Interviewer: The target is a halobacterial output domain-containing protein from Halococcus, possibly just one domain of it: MSTTESLTNRERVENALAALLETDENGNSYRYFRASDLNDIDPEVSGAIAGSHLPTIEEESPLSNGLVVDRYTDTDCGPTLWTVRREQ

The starting nanobody, numbered sequentially, is: QVQLVESGGGLVQPGGSLRLSCAASGFTFSNYFMNWYRQVPGQGLEWVTSIALGGITFYADSVKGRFTVSRDNPKSTVSLQMNSLKPEDTGVYYCMAHLVGDYGDRHWGQGTQVTVSS

Here is the predicted structure of the unmutated complex.
Amino acid sequence: MSTTESLTNRERVENALAALLETDENGNSYRYFRASDLNDIDPEVSGAIAGSHLPTIEEESPLSNGLVVDRYTDTDCGPTLWTVRREQ
Amino acid sequence: QVQLVESGGGLVQPGGSLRLSCAASGFTFSNYFMNWYRQVPGQGLEWVTSIALGGITFYADSVKGRFTVSRDNPKSTVSLQMNSLKPEDTGVYYCMAHLVGDYGDRHWGQGTQVTVSS
């Protein structure tokens, strides 16, 4: 029995989104991403795990920490392009 | 030229502690996600922890609560505090720097050996 509780997949996705947005690289209030980009941040978040949670996160935005996720494109033959920003 | 140099590895008894350090040069450190991986005998390469530009941290379940990653952007260093070490933590620990998305810029250090044994 583990003495430390694991994060849920939903929590991992949310943490990865926060980390993605806190990059200095952009200087912008938002960032484009695909579900697979979150795997670069947290290797335990597969593109499939991220993709299964992103629609619900979009519906629930703004999240309690102020993150807003929106669908930017949704194409028949390519991965969805999302945006994340902080509510301000 | 890009360089990542790990240090701080060594031999330690179970339950002991070590602090690894990774010194970076040759790139804009503050723009990179920093990571620790380890090569465990018989297990292949295993992700250990990551730290984002703003300091948000991510940990593999096997090390959560025992390991703490930190970064010092002005000094271009990332550190890994390893507490309550177990024999299964034995391995070569690598520092890795990357950008998120489609990128060719992944930079790896040479590794530092950590051995946890009585």
């Amino acid at each position: 029995m583990s003495t430390t509780e694991s994060l849920t997949n939903r929590e991992r996705v949310e943490n990865a989104l926060a980390a993605l947005l806190e990059t200095d690289e952009n200087g912008n209030s938002y960032r484009y991403f695909r579900a697979s980009d979150l795997n670069d941040i947290d290797p335990e978040v597969s593109g499939a795990i991220a993709g299964s949670h992103l629609p619900t996160i979009e519906e629930e935005s703004p999240l309690s920490n102020g993150l807003v996720v929106d669908r930017y494109t949704d194409t028949d033959c390519g991965p969805t392009l999302w945006t994340v920003r902080r509510e301000q | 030229q890009v360089q990542l140099v790990e240090s701080g590895g060594g031999l330690v008894q179970p339950g002991g502690s070590l602090r690894l350090s990774c010194a970076a040069s040759g790139f804009t450190f503050s723009n990179y996600f920093m990571n620790w991986y380890r090569q465990v005998p018989g297990q292949g390469l295993e992700w250990v922890t990551s730290i984002a530009l703003g300091g948000i941290t991510f940990y593999a379940d096997s090390v959560k609560g025992r390991f703490t990653v930190s970064r010092d952007n002005p000094k271009s260093t990332v550190s890994l505090q390893m507490n309550s070490l177990k024999p299964e933590d034995t391995g070569v620990y690598y520092c890795m720097a990357h950008l998120v998305g489609d990128y060719g810029d992944r930079h790896w250090g040479q590794g530092t050996q950590v051995t946890v044994s009585s």

Designer: All structures and binding outcomes here are predictions, with no measurements behind them.

Interviewer: What does G54K/G101L do to the starting binder?

Designer: It is predicted to be helpful, and becomes the reference, the design that new edits are made on and compared with. In CDR2, G54 only grazes the target's E22, whereas K54 rests against it and makes a backbone hydrogen bond. In CDR3, L101 keeps glycine's backbone bond to target D40 and adds packing against L20 and D37. Both side chains plausibly cover surface that glycine leaves bare, though their contributions can't be separated.

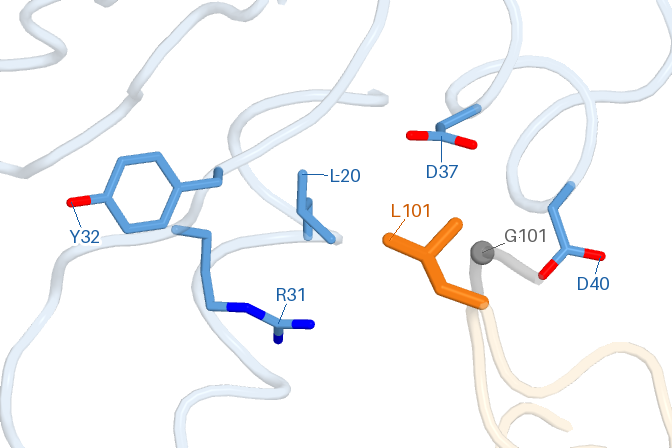
G101L, with the old residue gray, the new side chain orange and target residues, including L20, D37 and D40, blue. Throughout, dashed lines are the polar contacts of just the one model drawn; the discussion ignores those that don't recur across predictions.

Interviewer: How does L53P/D102Y/Y103K compare with that reference?

Designer: This mutant is predicted to be helpful and takes over as the reference. P53 still leans on target E22 but loses leucine's backbone bond to it and its contact with T23, while the binder's G55 gains a backbone bond to E22. Position 102 has no lasting contact either way, and K103 gives up tyrosine's hydrogen bond to target D37. The contacts hardly explain the gain. Proline may stiffen CDR2, or a more positive CDR3 may suit this acidic target.

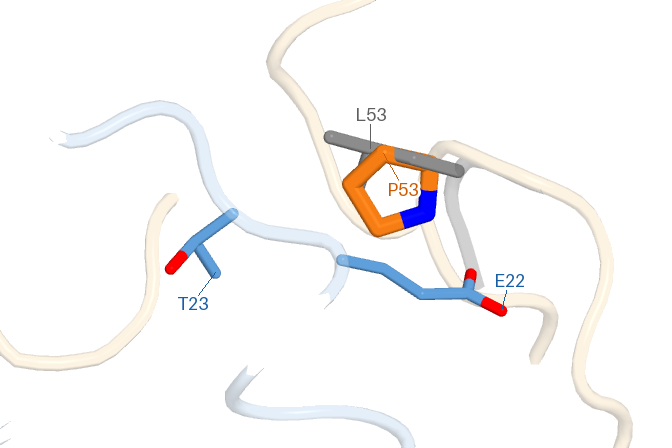
L53P beside target residues E22 and T23.

Interviewer: What about S50N/R106K?

Designer: It is predicted to be harmless but no improvement, so the reference stays. S50 only brushes target I41, while the longer asparagine hydrogen-bonds to its backbone. However, K106 loses arginine's salt bridge to target D40. The gain and loss may cancel.

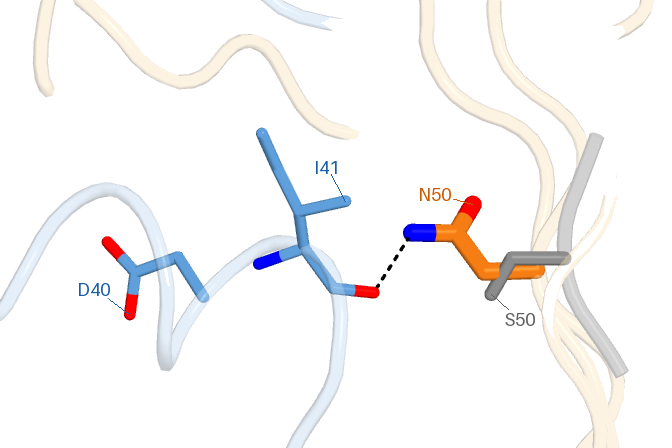
S50N with target residues D40 and I41.

Interviewer: And F33Y/S50L/K54R/L101F?

Designer: That set is predicted to be very harmful and is dropped. In the reference, binder F33 sits against target A19, T23 and I41, and binder L101 against target L20 and D37. The mutant has no reliable placement, so its contacts are unknown. Every edit enlarges a side chain, which makes crowding a possible cause.

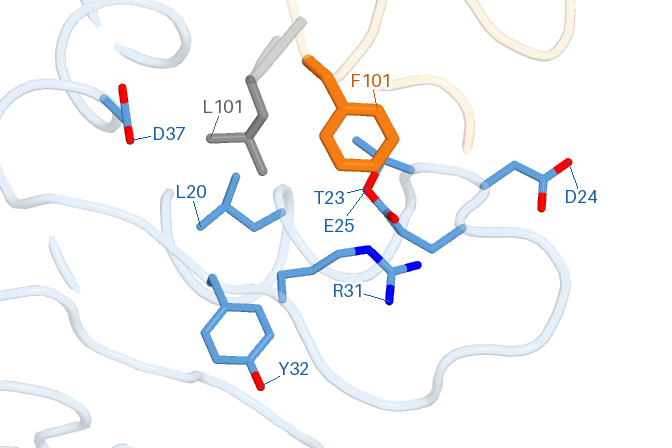
L101F laid onto the reference pose, near target L20, R31 and D37.

Interviewer: What happens with S50N/Y59F/L99K/R106K?

Designer: The combination is predicted to be helpful, and all four edits enter the reference. N50 again bonds to the backbone of target I41, and the salt bridge from position 106 again disappears. The binder's N31 now meets target D24 and bonds to its backbone, while binder H98 trades a hydrogen bond to target D40 for packing.

Since S50N/R106K alone is neutral, adding Y59F/L99K appears to make the difference. Their own contacts don't show why: F59 only skims target R12, and position 99 has no steady partner before or after. Lysine's charge may attract the acidic target from a distance.

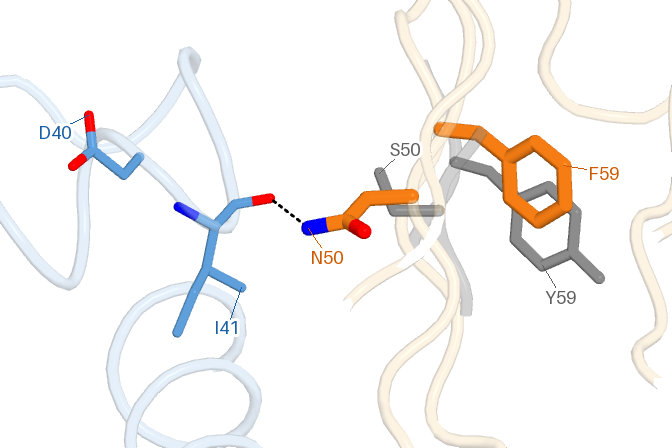
S50N and Y59F, shown with target D40 and I41.

Interviewer: How does G55I/I56L/F58V fare?

Designer: It is predicted to be strongly harmful. In the reference, these positions grip a target helix: G55 bonds to its E22, I56 lies on A18, A19 and E22, and F58 covers N15, A16 and A19 while reaching across to target I41 and D42. No dependable binding arrangement emerges for the mutant. Valine is probably too short to replace the ring, though the other edits may also disturb the loop.

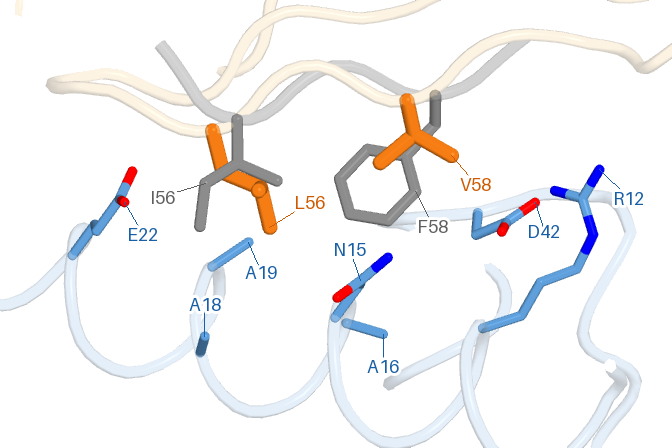
F58V and I56L facing target N15, A16, A19, E22 and D42.

Interviewer: What comes of F33M/I56T/L101F/Y102I?

Designer: Together they are predicted to be very harmful. M33 keeps target I41 but loses A19 and T23. T56 hydrogen-bonds to target E22 but no longer reaches A18. F101 has the same partners as leucine, and I102 makes no steady contact. The binder's N31 also lets go of target D24. A new salt bridge from binder K99 to target E25 apparently can't make up for the thinner packing.

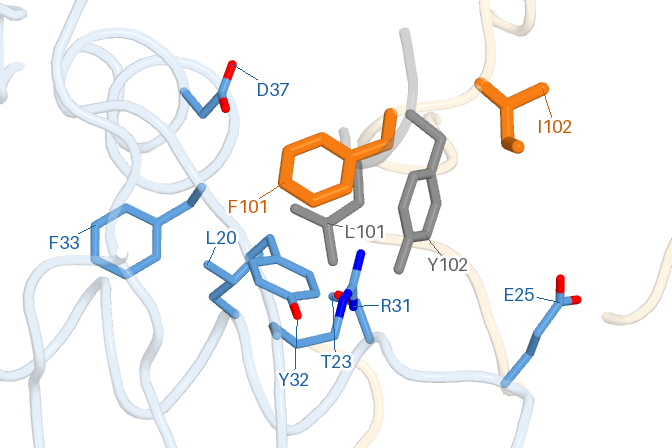
L101F and Y102I with target L20, E25, R31 and D37.

Interviewer: And the pair N31Q/A52K?

Designer: This pair is predicted to be severely harmful. The reference has N31 bonded to the backbone of target D24 and little A52 tucked against target A19. The mutant can't be placed with confidence. Lysine may not fit where a methyl group sits, and glutamine's extra length may misplace the hydrogen bond.

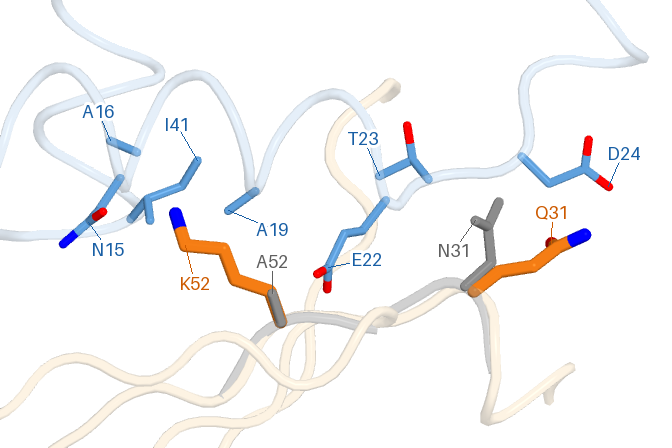
A52K and N31Q laid onto the reference pose, near target A19, T23 and D24.

Interviewer: What does N31L/F33Y give?

Designer: A mutant predicted to be very harmful, with no trustworthy pose. Leucine lacks the amide that N31 can offer to target D24. Tyrosine adds a hydroxyl to a ring lying on target A19, T23 and I41, a largely nonpolar patch where burying it could be costly. Either edit might be responsible.

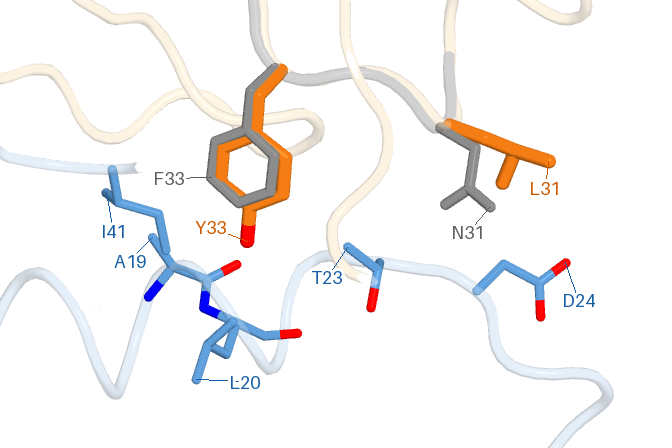
F33Y and N31L laid onto the reference pose, with target A19, T23, D24 and I41.

Interviewer: How about P53H/K54N/V100F?

Designer: These edits are predicted to be highly harmful. In the reference, P53 and K54 both rest on target E22, and V100 fits against target D37 and I41. The new contacts are too uncertain to read. Losing proline's rigidity, removing a positive charge near E22, or forcing a ring into valine's space could each contribute.

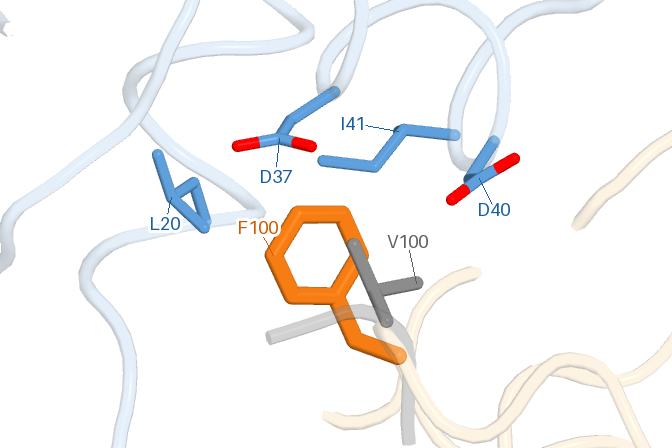
V100F among target residues L20, D37, D40 and I41.

Interviewer: What is the result for G55W/V100M?

Designer: It is predicted to be very harmful, and the contacts don't explain it. W55 retains the backbone bond to target E22, while M100 keeps target D37 and I41 and adds L20. The binder's I56 and H98 even gain hydrogen bonds. Strain from replacing a loop glycine is one possibility, but in any case more contacts need not mean a better design.

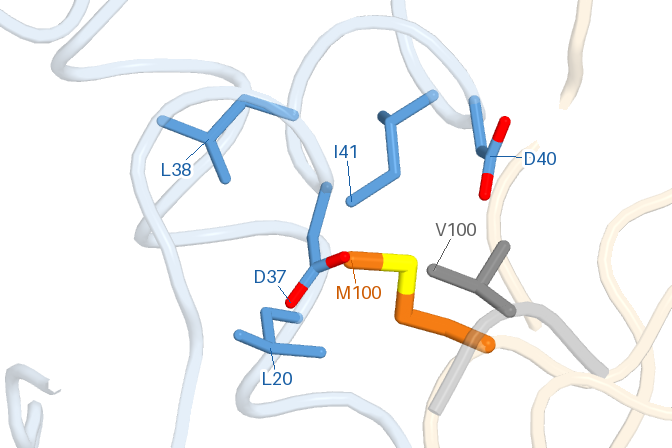
V100M with target L20, D37, L38, D40 and I41.

Interviewer: And A52M/F58W/Y102R?

Designer: That mutant is predicted to be strongly harmful. The reference's A52 and F58 both press on target A19, while Y102 only grazes target E25. With no convincing model of the new complex, I can only infer that enlarging both residues over A19 may push the helix away.

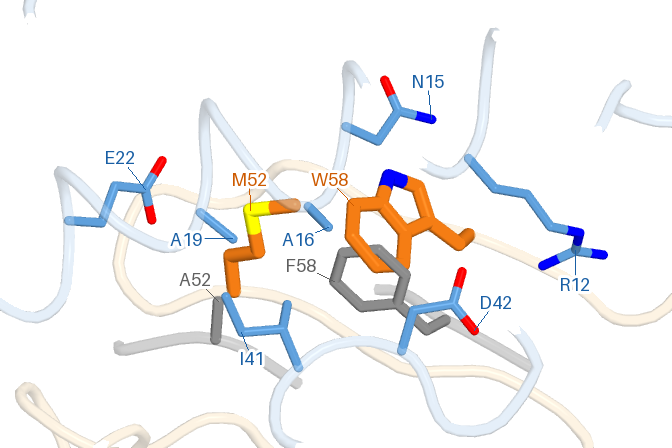
F58W and A52M beside target N15, A16, A19 and I41.

Interviewer: Where does N31D/N50T/K54G land?

Designer: It is predicted to be very harmful. The original residues hydrogen-bond to target D24, I41 and E22 respectively, and the mutant's position on the target is unresolved. Adding an acid beside D24 while removing a lysine beside E22 probably worsens the charge match, and threonine may fall short of I41's backbone.

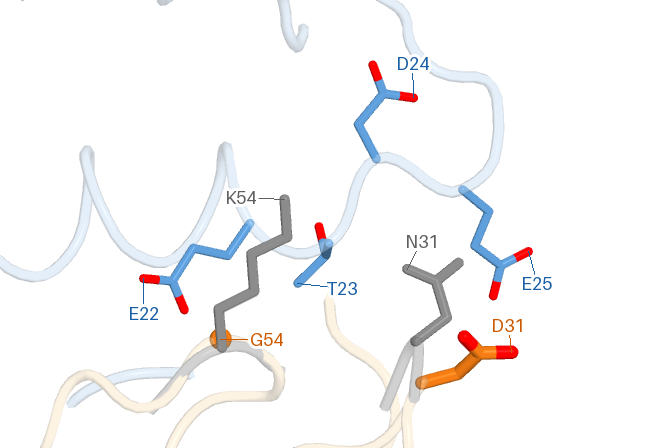
N31D and K54G near target E22, T23, D24 and E25.

Interviewer: What about A52V/P53K/V100A/L101S?

Designer: The four are predicted to be severely harmful, and no credible pose results. The reference's V100 and L101 together cover target L20, R31, D37 and I41. Alanine and serine would offer much less nonpolar surface there, although the CDR2 edits beside target A19 and E22 could matter as much.

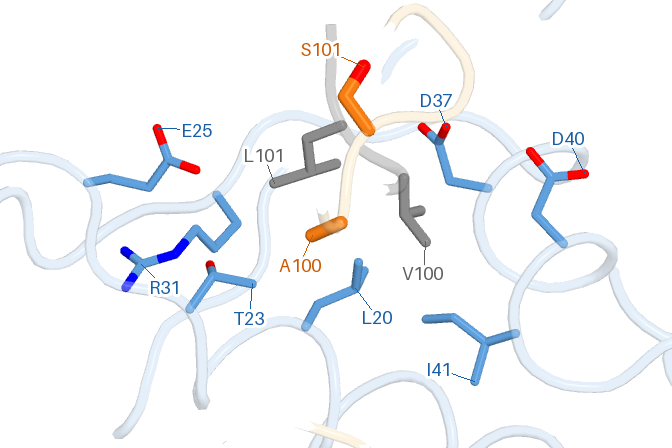
L101S and V100A laid onto the reference pose, near target L20, R31, D37 and I41.

Interviewer: How does N31S/N50D/I56L/L101W do?

Designer: It is predicted to be highly harmful. It alters both asparagines that bond to target backbone, at D24 and I41, along with the packing on target A19 and L20. The new interface can't be modelled reliably. Aspartate may be repelled near target D40, and tryptophan may be too bulky, but neither is tested alone.

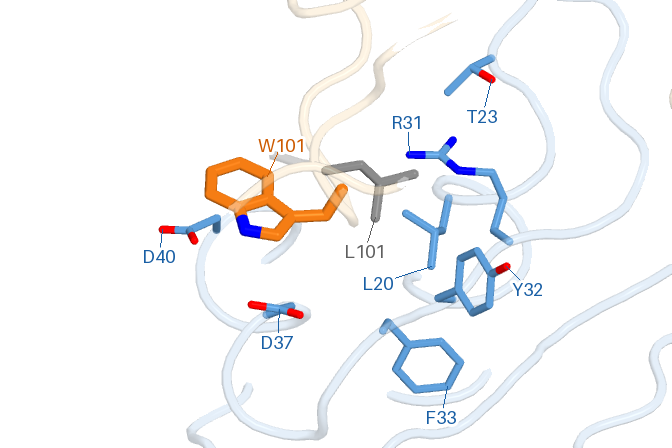
L101W with target L20, R31, Y32 and D37.

Interviewer: And F58V/L101A?

Designer: This mutant is predicted to be very harmful. Of phenylalanine's broad footprint, V58 keeps only target D42, and A101 loses leucine's hold on target L20, R31 and D37. The binder shifts, and its N31 comes away from target D24. This suggests that one or both large side chains help seat the whole nanobody.

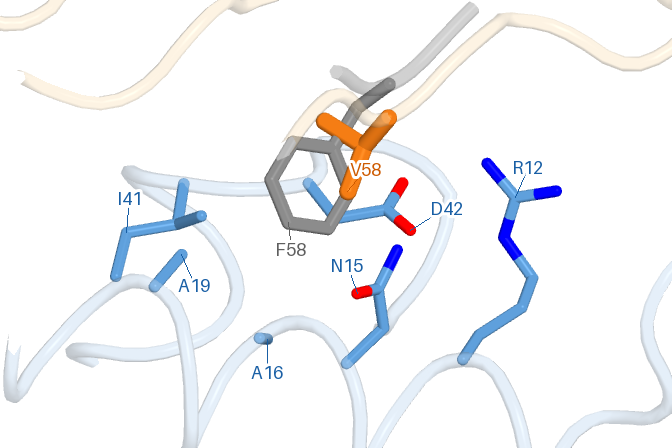
F58V with target N15, A16, A19, I41 and D42.

Interviewer: Which design is best overall?

Designer: The one carrying S50N/L53P/G54K/Y59F/L99K/G101L/D102Y/Y103K/R106K, which is predicted to be far better than the start: QVQLVESGGGLVQPGGSLRLSCAASGFTFSNYFMNWYRQVPGQGLEWVTNIAPKGITFFADSVKGRFTVSRDNPKSTVSLQMNSLKPEDTGVYYCMAHKVLYKGDKHWGQGTQVTVSS

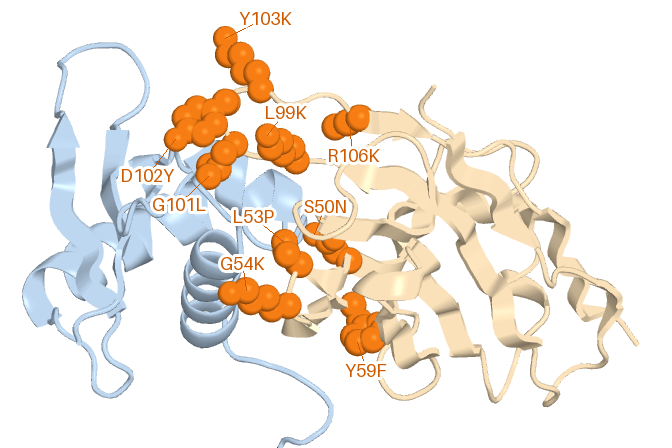
The final complex, with the target pale blue, the binder pale orange and side chains that differ from the start as orange spheres.

Interviewer: So what does this target want from a binder?

Designer: The predictions favor closely fitted nonpolar packing over the target's A19, L20 and I41. On the binder, that means phenylalanine at 33 and 58, a small alanine at 52, and branched aliphatic residues at 56, 100 and 101. Around that core, they favor asparagines at 31 and 50 bonding to target backbone, and a P53, K54, G55 stretch whose backbone holds target E22. Extra positive charge accompanies every improvement, consistent with an acidic target.

They argue against shrinking 58 and 101 together, adding bulk at 33, 52, 55 or 100, and placing acids near target D24 or D40. Because every mutant combines edits, these preferences at single positions remain inferences.